Changes to a minibinder against a DUF1090 domain-containing protein

The target is a DUF1090 domain-containing protein from Pseudomonadaceae.

Target sequence: MSKTLLVALLLAMPVQAQTPAGGQETCADKEQRITERLQQAEAADNQQQVRGLSKALQEMRANCSEAGLAAERGQRIGESEAEVEERRDELAEAIRKGDQEKIDKREGKLAEALKELGEARAE

Starting binder sequence: SPEEEERERLLRSIRRALERLYSGERISRAFKRELMDILNQAIRILLADVSPELVSQVKAKIREAVRRRDAEALIQILELFEEVAQ

This is the structural model for those sequences.
Amino acid sequence: MSKTLLVALLLAMPVQAQTPAGGQETCADKEQRITERLQQAEAADNQQQVRGLSKALQEMRANCSEAGLAAERGQRIGESEAEVEERRDELAEAIRKGDQEKIDKREGKLAEALKELGEARAE
Amino acid sequence: SPEEEERERLLRSIRRALERLYSGERISRAFKRELMDILNQAIRILLADVSPELVSQVKAKIREAVRRRDAEALIQILELFEEVAQ
């Protein structure tokens, strides 16, 4: 594929917002979803996607455990918590310096971090 | 060569990211940062000889796809870069 064609295809691509996936996903749920996508890739004769999905399925079967999924959720929560704490520290510094423009910016960033933490806890 | 080594590392990173997206991994804030890093490297390595105007438009498209957490767009973007990098 030429680089000119690559750029044209990239620029023509639509981008859509996605809603967060809800609920706790089990290992069986993941296997079913990957299998369904693999069937779709096979039906479309998309060999690159078939290869990647087959590998994802193999790795999921070999490595997925309910304890591992729980650990990943906990790690995600912890990372979100750390982000909130960092945003709070930055806001506190901006307030101490009296920099109203930075205060407004840091408040926005803190609000976004709190939203992501709430989403991580709800999963 | 160092350049081919870098291209091969990029290709491996793209493939690992595709596997995560194929499996439906949630696009967390950390994953967004990983995706931006990979895609910035892809632009630098694979689009080095493309005009700055077009590169700027590609960067804007990529930033939008990552900001929106659009897994299908990100899959398509990464698959296109993978094909060029092979």

All structures and binding effects here are computed predictions, not experimental findings.

Step 1 makes D70L and V84T in the starting binder, the first parent (the best design so far). Loop residue D70 packs on target V15 and Q16 and hydrogen-bonds to the Q16 backbone; V84, in helix 4, touches target M1 and L6. When both changes are introduced, predicted binding is greatly weakened. No reliable pose emerges. Leucine cannot make aspartate's hydrogen bond and threonine adds polarity to a greasy contact, so either could be responsible.

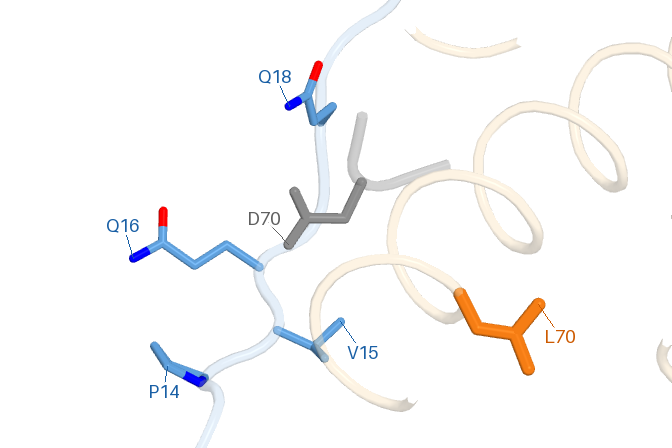
D70L, overlaid on the parent's pose near target P14, V15, Q16 and Q18, with the old side chain gray, the new one orange and target residues blue. Dashes in these pictures mark polar contacts in a single prediction; some don't hold up in repeat predictions, and the text doesn't count them.

Step 2 makes A71K and L80F in helix 4. A71 has no steady partner, while L80 nestles among target M1, L6, L9 and L10. This variant is predicted to bind more loosely. Its placement is uncertain; a rigid ring may fit those side chains less well than leucine, though the lysine could also matter.

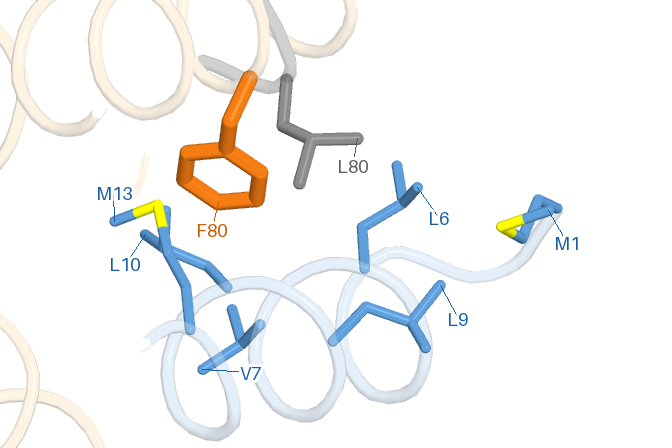
L80F with target M1, L6, V7, L9, L10 and M13.

Step 3 makes K61S and Q86N. K61, in helix 3, lies against target L11 and V15 and hydrogen-bonds to the backbone of L11 and M13; terminal Q86 has no lasting contact. For this variant, we'd expect binding on par with the parent's, so the parent stays. S61 only grazes target L10, and N86 remains free. Binder R15 and L47 pick up target Q48 and L6, perhaps offsetting the lost lysine contacts.

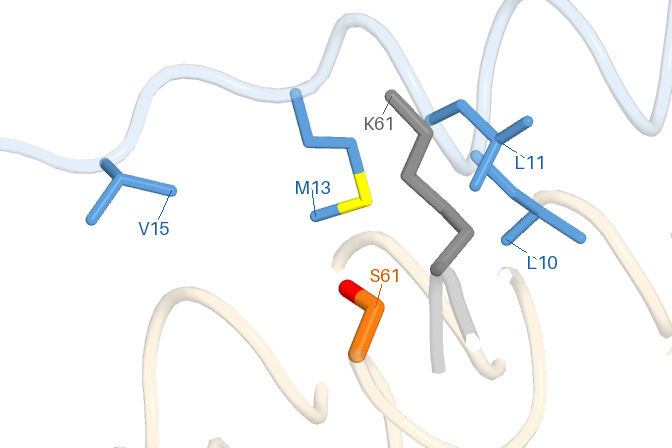
K61S with target L10, L11, M13 and V15.

Step 4 makes L46W, L47F and R68Y. L46, in helix 2, has a backbone hydrogen bond with target K3, loop residue L47 touches target V7, and R68, in helix 3, rests on target V15, Q16 and A17. My guess from the prediction is that these changes leave binding about unchanged, and none is kept. W46 retains the bond, F47 also reaches target L10, and Y68 makes a backbone hydrogen bond with target Q18. Binder L80 and F81 lose some packing, so the rings may simply trade contacts.

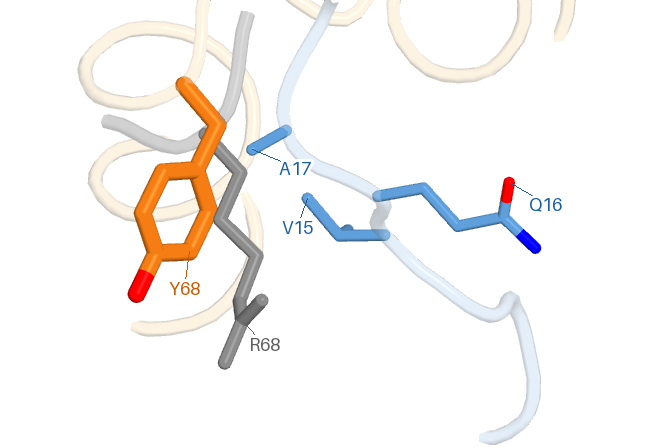
R68Y with target V15, Q16 and A17.

Step 5 makes R69M, A73L and V84A. Loop residue R69 forms a salt bridge with target E116. In helix 4, A73 brushes target M13, P14 and V15, and V84 touches target M1 and L6. So, variant versus parent: the variant is predicted to bind tighter, and becomes the parent. L73 now packs on target M13 and V15, A84 keeps L6, and M69 gives up the salt bridge and grazes target R76. Leucine filling a hydrophobic gap is plausible, but no change is isolated.

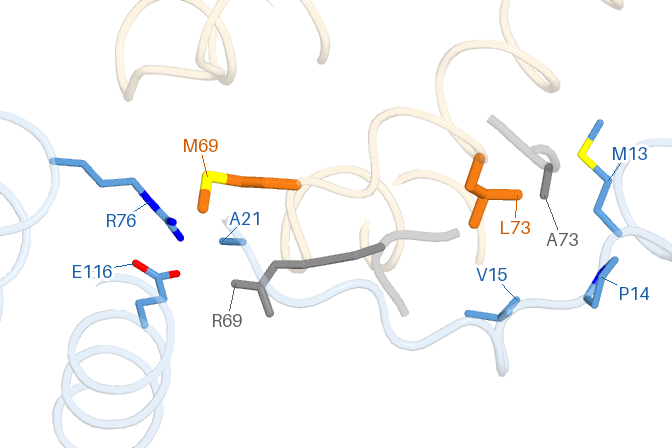
A73L and R69M with target M13, P14, V15, A21, R76 and E116.

Step 6 makes V50M, in a loop where valine touches target K3 and V7. The variant is computed to bind about as strongly as the parent, which stays. Methionine meets the same residues, so its extra length apparently adds little.

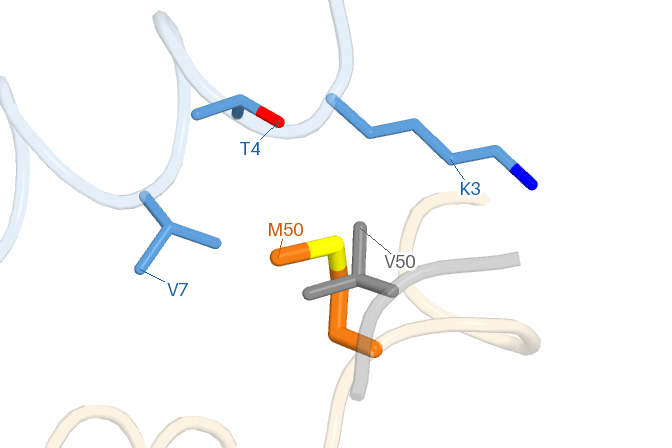
V50M with target K3, T4 and V7.

Step 7 makes K32E, V58Y and L73I. K32, in helix 2, pairs with target E116; V58, in helix 3, packs on target L10 and L11; L73 sits on target M13 and V15. With these introduced, predicted binding is much weakened. The model settles on no pose. Glutamate could repel target E116, and tyrosine or the differently branched isoleucine could spoil the packing.

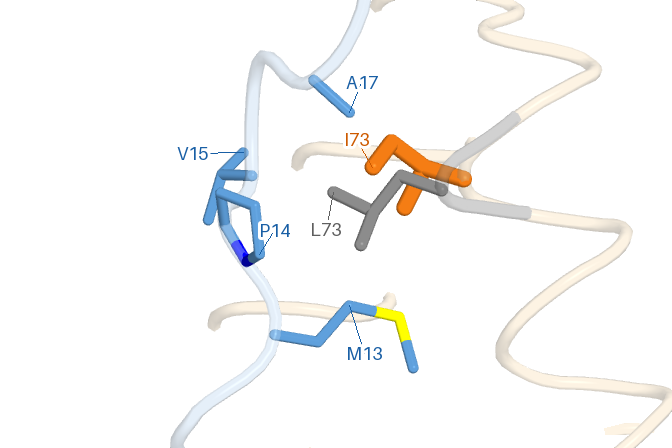
L73I with target M13, P14, V15 and A17.

Step 8 makes E64R in helix 3, where glutamate only skims target V15. This variant is predicted to bind more loosely. There is no dependable pose, and so slight an original contact does not explain the loss.

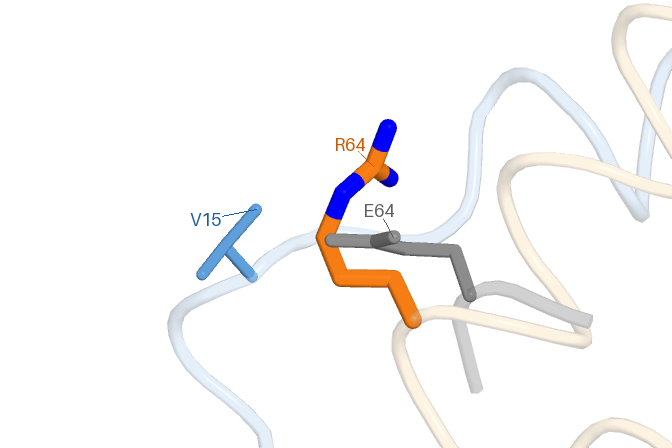
E64R with target V15.

Step 9 makes E19R, Y22F and A84I. In helix 1, E19 lies against target G52 and forms a salt bridge with K55, while Y22 packs on target G52 and L53. A84 touches target L6. Here we'd expect far weaker binding than the parent's. The pose is unresolved. Arginine facing target K55 turns attraction into likely repulsion, though the missing hydroxyl or bulkier residue 84 may contribute.

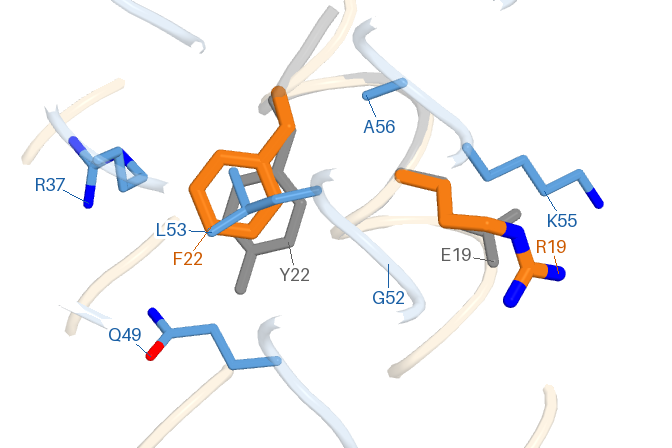
Y22F and E19R, overlaid on the parent's pose near target R37, Q49, G52, L53, K55 and A56.

Step 10 makes R26L, L47R and K61Y. Loop residue R26 leans on target R76 and pairs with target E79. L47 touches target L6 and V7, and K61 hydrogen-bonds to the target backbone at L10, L11 and M13. The prediction is that these changes weaken binding sharply. No trustworthy pose is found. Losing the salt bridge and putting a charge against hydrophobic residues are both plausible costs, as is the ring at 61.

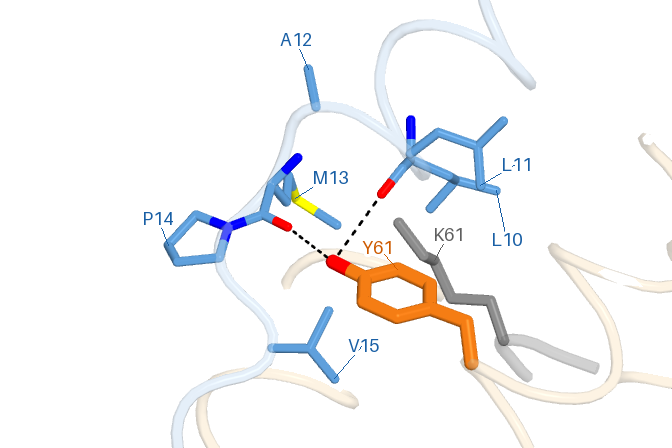
K61Y with target L10, L11, A12, M13, P14 and V15.

Step 11 makes A84F, where alanine touches target L6. Set against the parent, the variant is predicted to bind more weakly. The ring spreads over target M1, S2, K3 and L6, while binder L47 loses L6. The bulk may displace existing packing; more contacts need not mean a better fit.

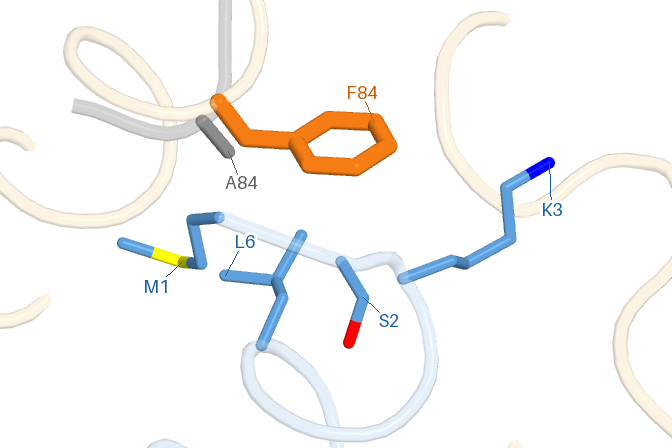
A84F with target M1, S2, K3 and L6.

Step 12 makes R26Y, replacing the arginine that rests on target R76 and pairs with target E79. The variant is computed to bind more strongly, and becomes the parent. Y26 packs on target E72, Q75 and R76 and hydrogen-bonds to target E79 and the R76 backbone. Binder R29 also gains packing and a backbone hydrogen bond with target E79. Tyrosine likely suits this helix because it offers a broad face and a hydroxyl without putting a positive charge beside R76.

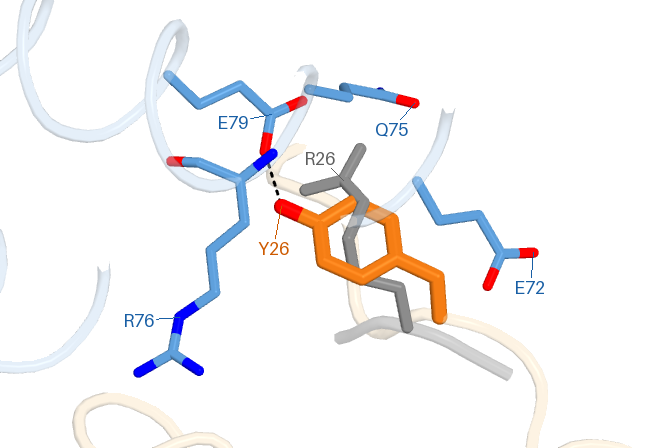
R26Y with target E72, Q75, R76 and E79.

Step 13 makes G24Q and I77L. Loop residue G24 has a backbone hydrogen bond with target K30, and I77, in helix 4, packs on target L10. When both are introduced, predicted binding falls steeply. Q24 loses the bond, L77 shifts to target M13, and binder Y22 loses target R37. The loop may need glycine's backbone freedom, though I77L could share the blame.

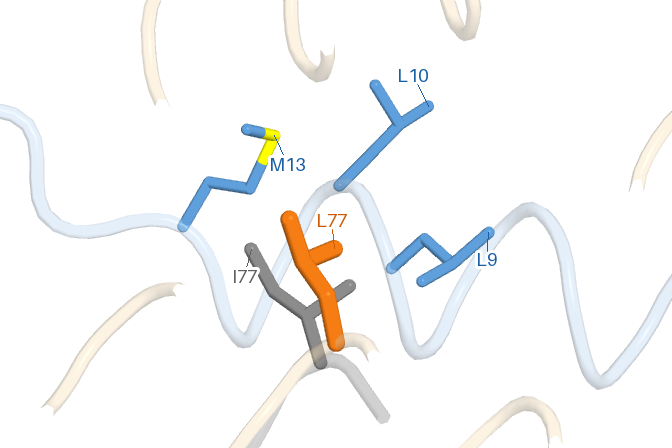
I77L with target L9, L10 and M13.

Step 14 makes S23G and M69R. S23, at the end of helix 1, touches target A56, and M69 rests on target R76. This variant is predicted to bind more tightly, and becomes the parent. G23 lightly brushes target K30, R33, I34 and A56, and the restored R69 forms a salt bridge with target E79, rather than E116 as before. Glycine may let the helix sit closer while arginine supplies a complementary charge; their shares are unknown.

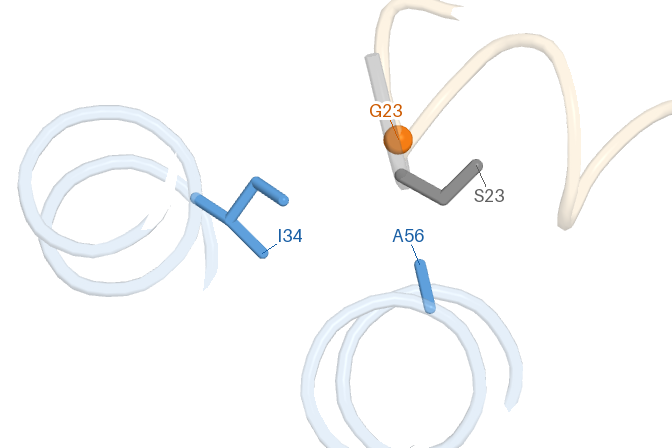
S23G with target I34 and A56.

Step 15 makes G23R, Y26P and R29P. G23 skims the target around I34 and A56, and Y26 covers target E72, Q75, R76 and E79. R29, in helix 2, contacts target E79 and pairs with E86. We'd expect this variant to bind far more weakly. R23 gains a salt bridge with target E59, but P26 keeps only target E72, and P29 only packing on target E79. The prolines' lost polar bonds and stiffer backbone probably outweigh the new pair.

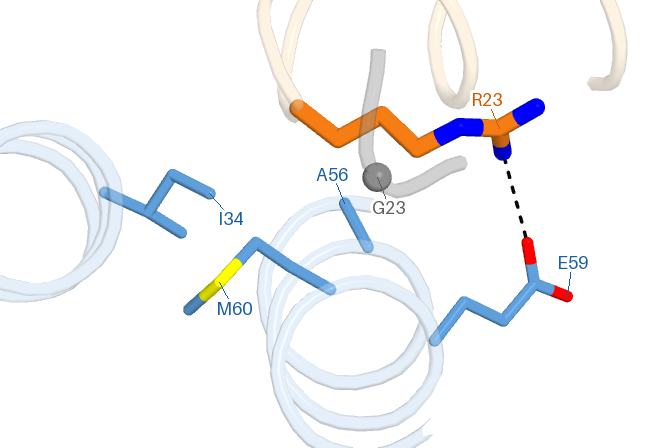
G23R with target I34, A56, E59 and M60.

Step 16 makes Y22R, Y26P and A84E. Y22 packs on target Q49, G52 and L53, Y26 lies along target E72 to E79, and A84 now has no steady partner. My reading of the prediction is that these changes greatly weaken binding. No convincing pose remains, possibly because both rings are removed from their target helices.

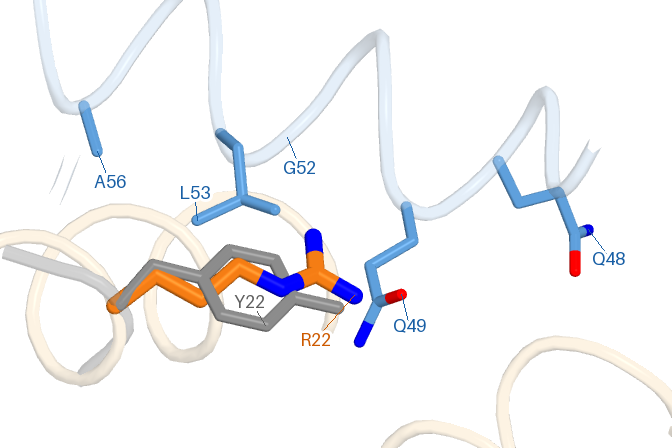
Y22R, overlaid on the parent's pose near target Q48, Q49, G52, L53 and A56.

Step 17 makes G23D and R29P. G23 sits close to target I34 and A56, and R29 engages target E79 and E86. Against the parent, the variant is predicted to bind much more weakly. Its pose is undetermined. Aspartate may crowd a tight spot, while proline removes a salt bridge and could distort helix 2.

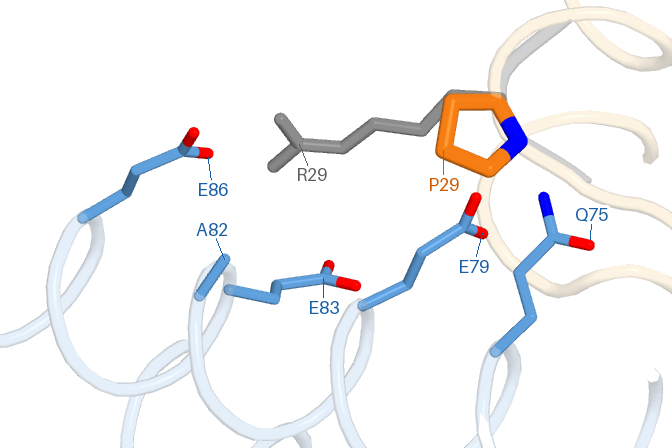
R29P, overlaid on the parent's pose near target Q75, E79, A82, E83 and E86.

Step 18 makes Y26P and R68A. Y26 packs along target E72 to E79 and hydrogen-bonds to the latter; R68 now has no consistent contact. The variant is computed to bind far less strongly than the parent. P26 touches only target R76, A68 grazes target V15 to Q18, and binder R29 and R69 lose their polar bonds to target E79. Losing the tyrosine is the likelier cause, since it appears to support that whole cluster.

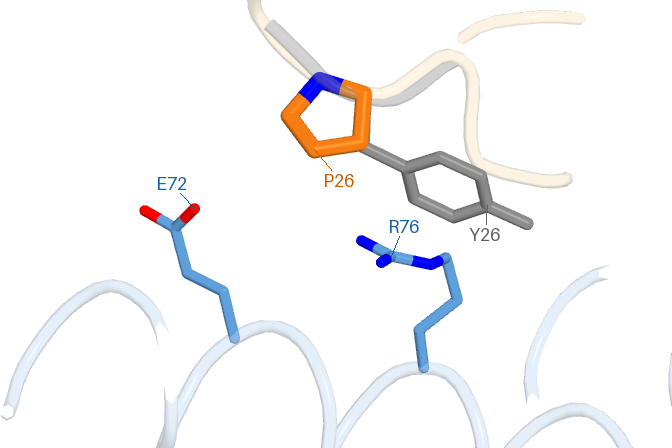
Y26P near target E72 and R76, with the parent overlaid on the variant's pose.

The best design is the step 14 variant, carrying S23G, R26Y, A73L and V84A. It has a confidently modelled interface and is predicted to bind far better than the starting binder.

Final binder sequence: SPEEEERERLLRSIRRALERLYGGEYISRAFKRELMDILNQAIRILLADVSPELVSQVKAKIREAVRRRDAELLIQILELFEEAAQ

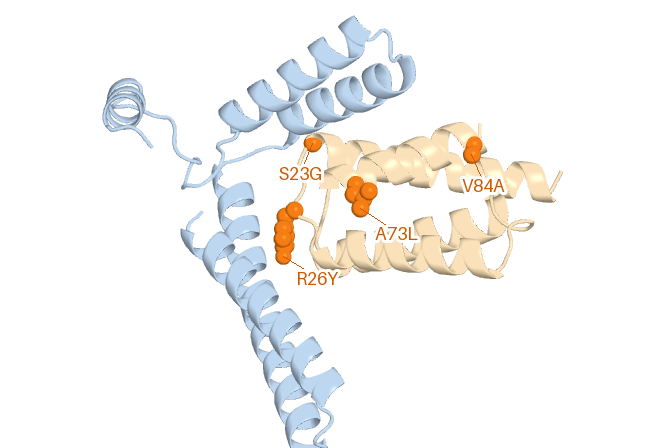
The final complex, with the target pale blue, the binder pale orange and side chains that differ from the start as orange spheres.

The predictions favor a binder that grips this target's helices with aromatic rings and matched charges. The clearest preference is tyrosine at binder position 26, lying along target E72 to E79. Arginines at 29 and 69 meet target E86 and E79, and R67 pairs with target E112. Binder Y22 covers target Q49, G52 and L53, while binder glutamates at 19 and 72 pair with target K55 and R37. Binder E79, E82 and Q86 meet target Q48 and Q49. Glycines at 23 and 24 appear to suit the close approach near target K30 and A56, though neither was tested alone.

The target's hydrophobic N-terminal stretch supplies none of the final design's firm contacts, and larger side chains facing it give mixed results. The predictions argue directly against phenylalanine at binder position 84 and arginine at 64. On the weaker evidence of combined changes, they also disfavor proline at 26 or 29, large or charged residues at 23, and a positive charge facing target K55.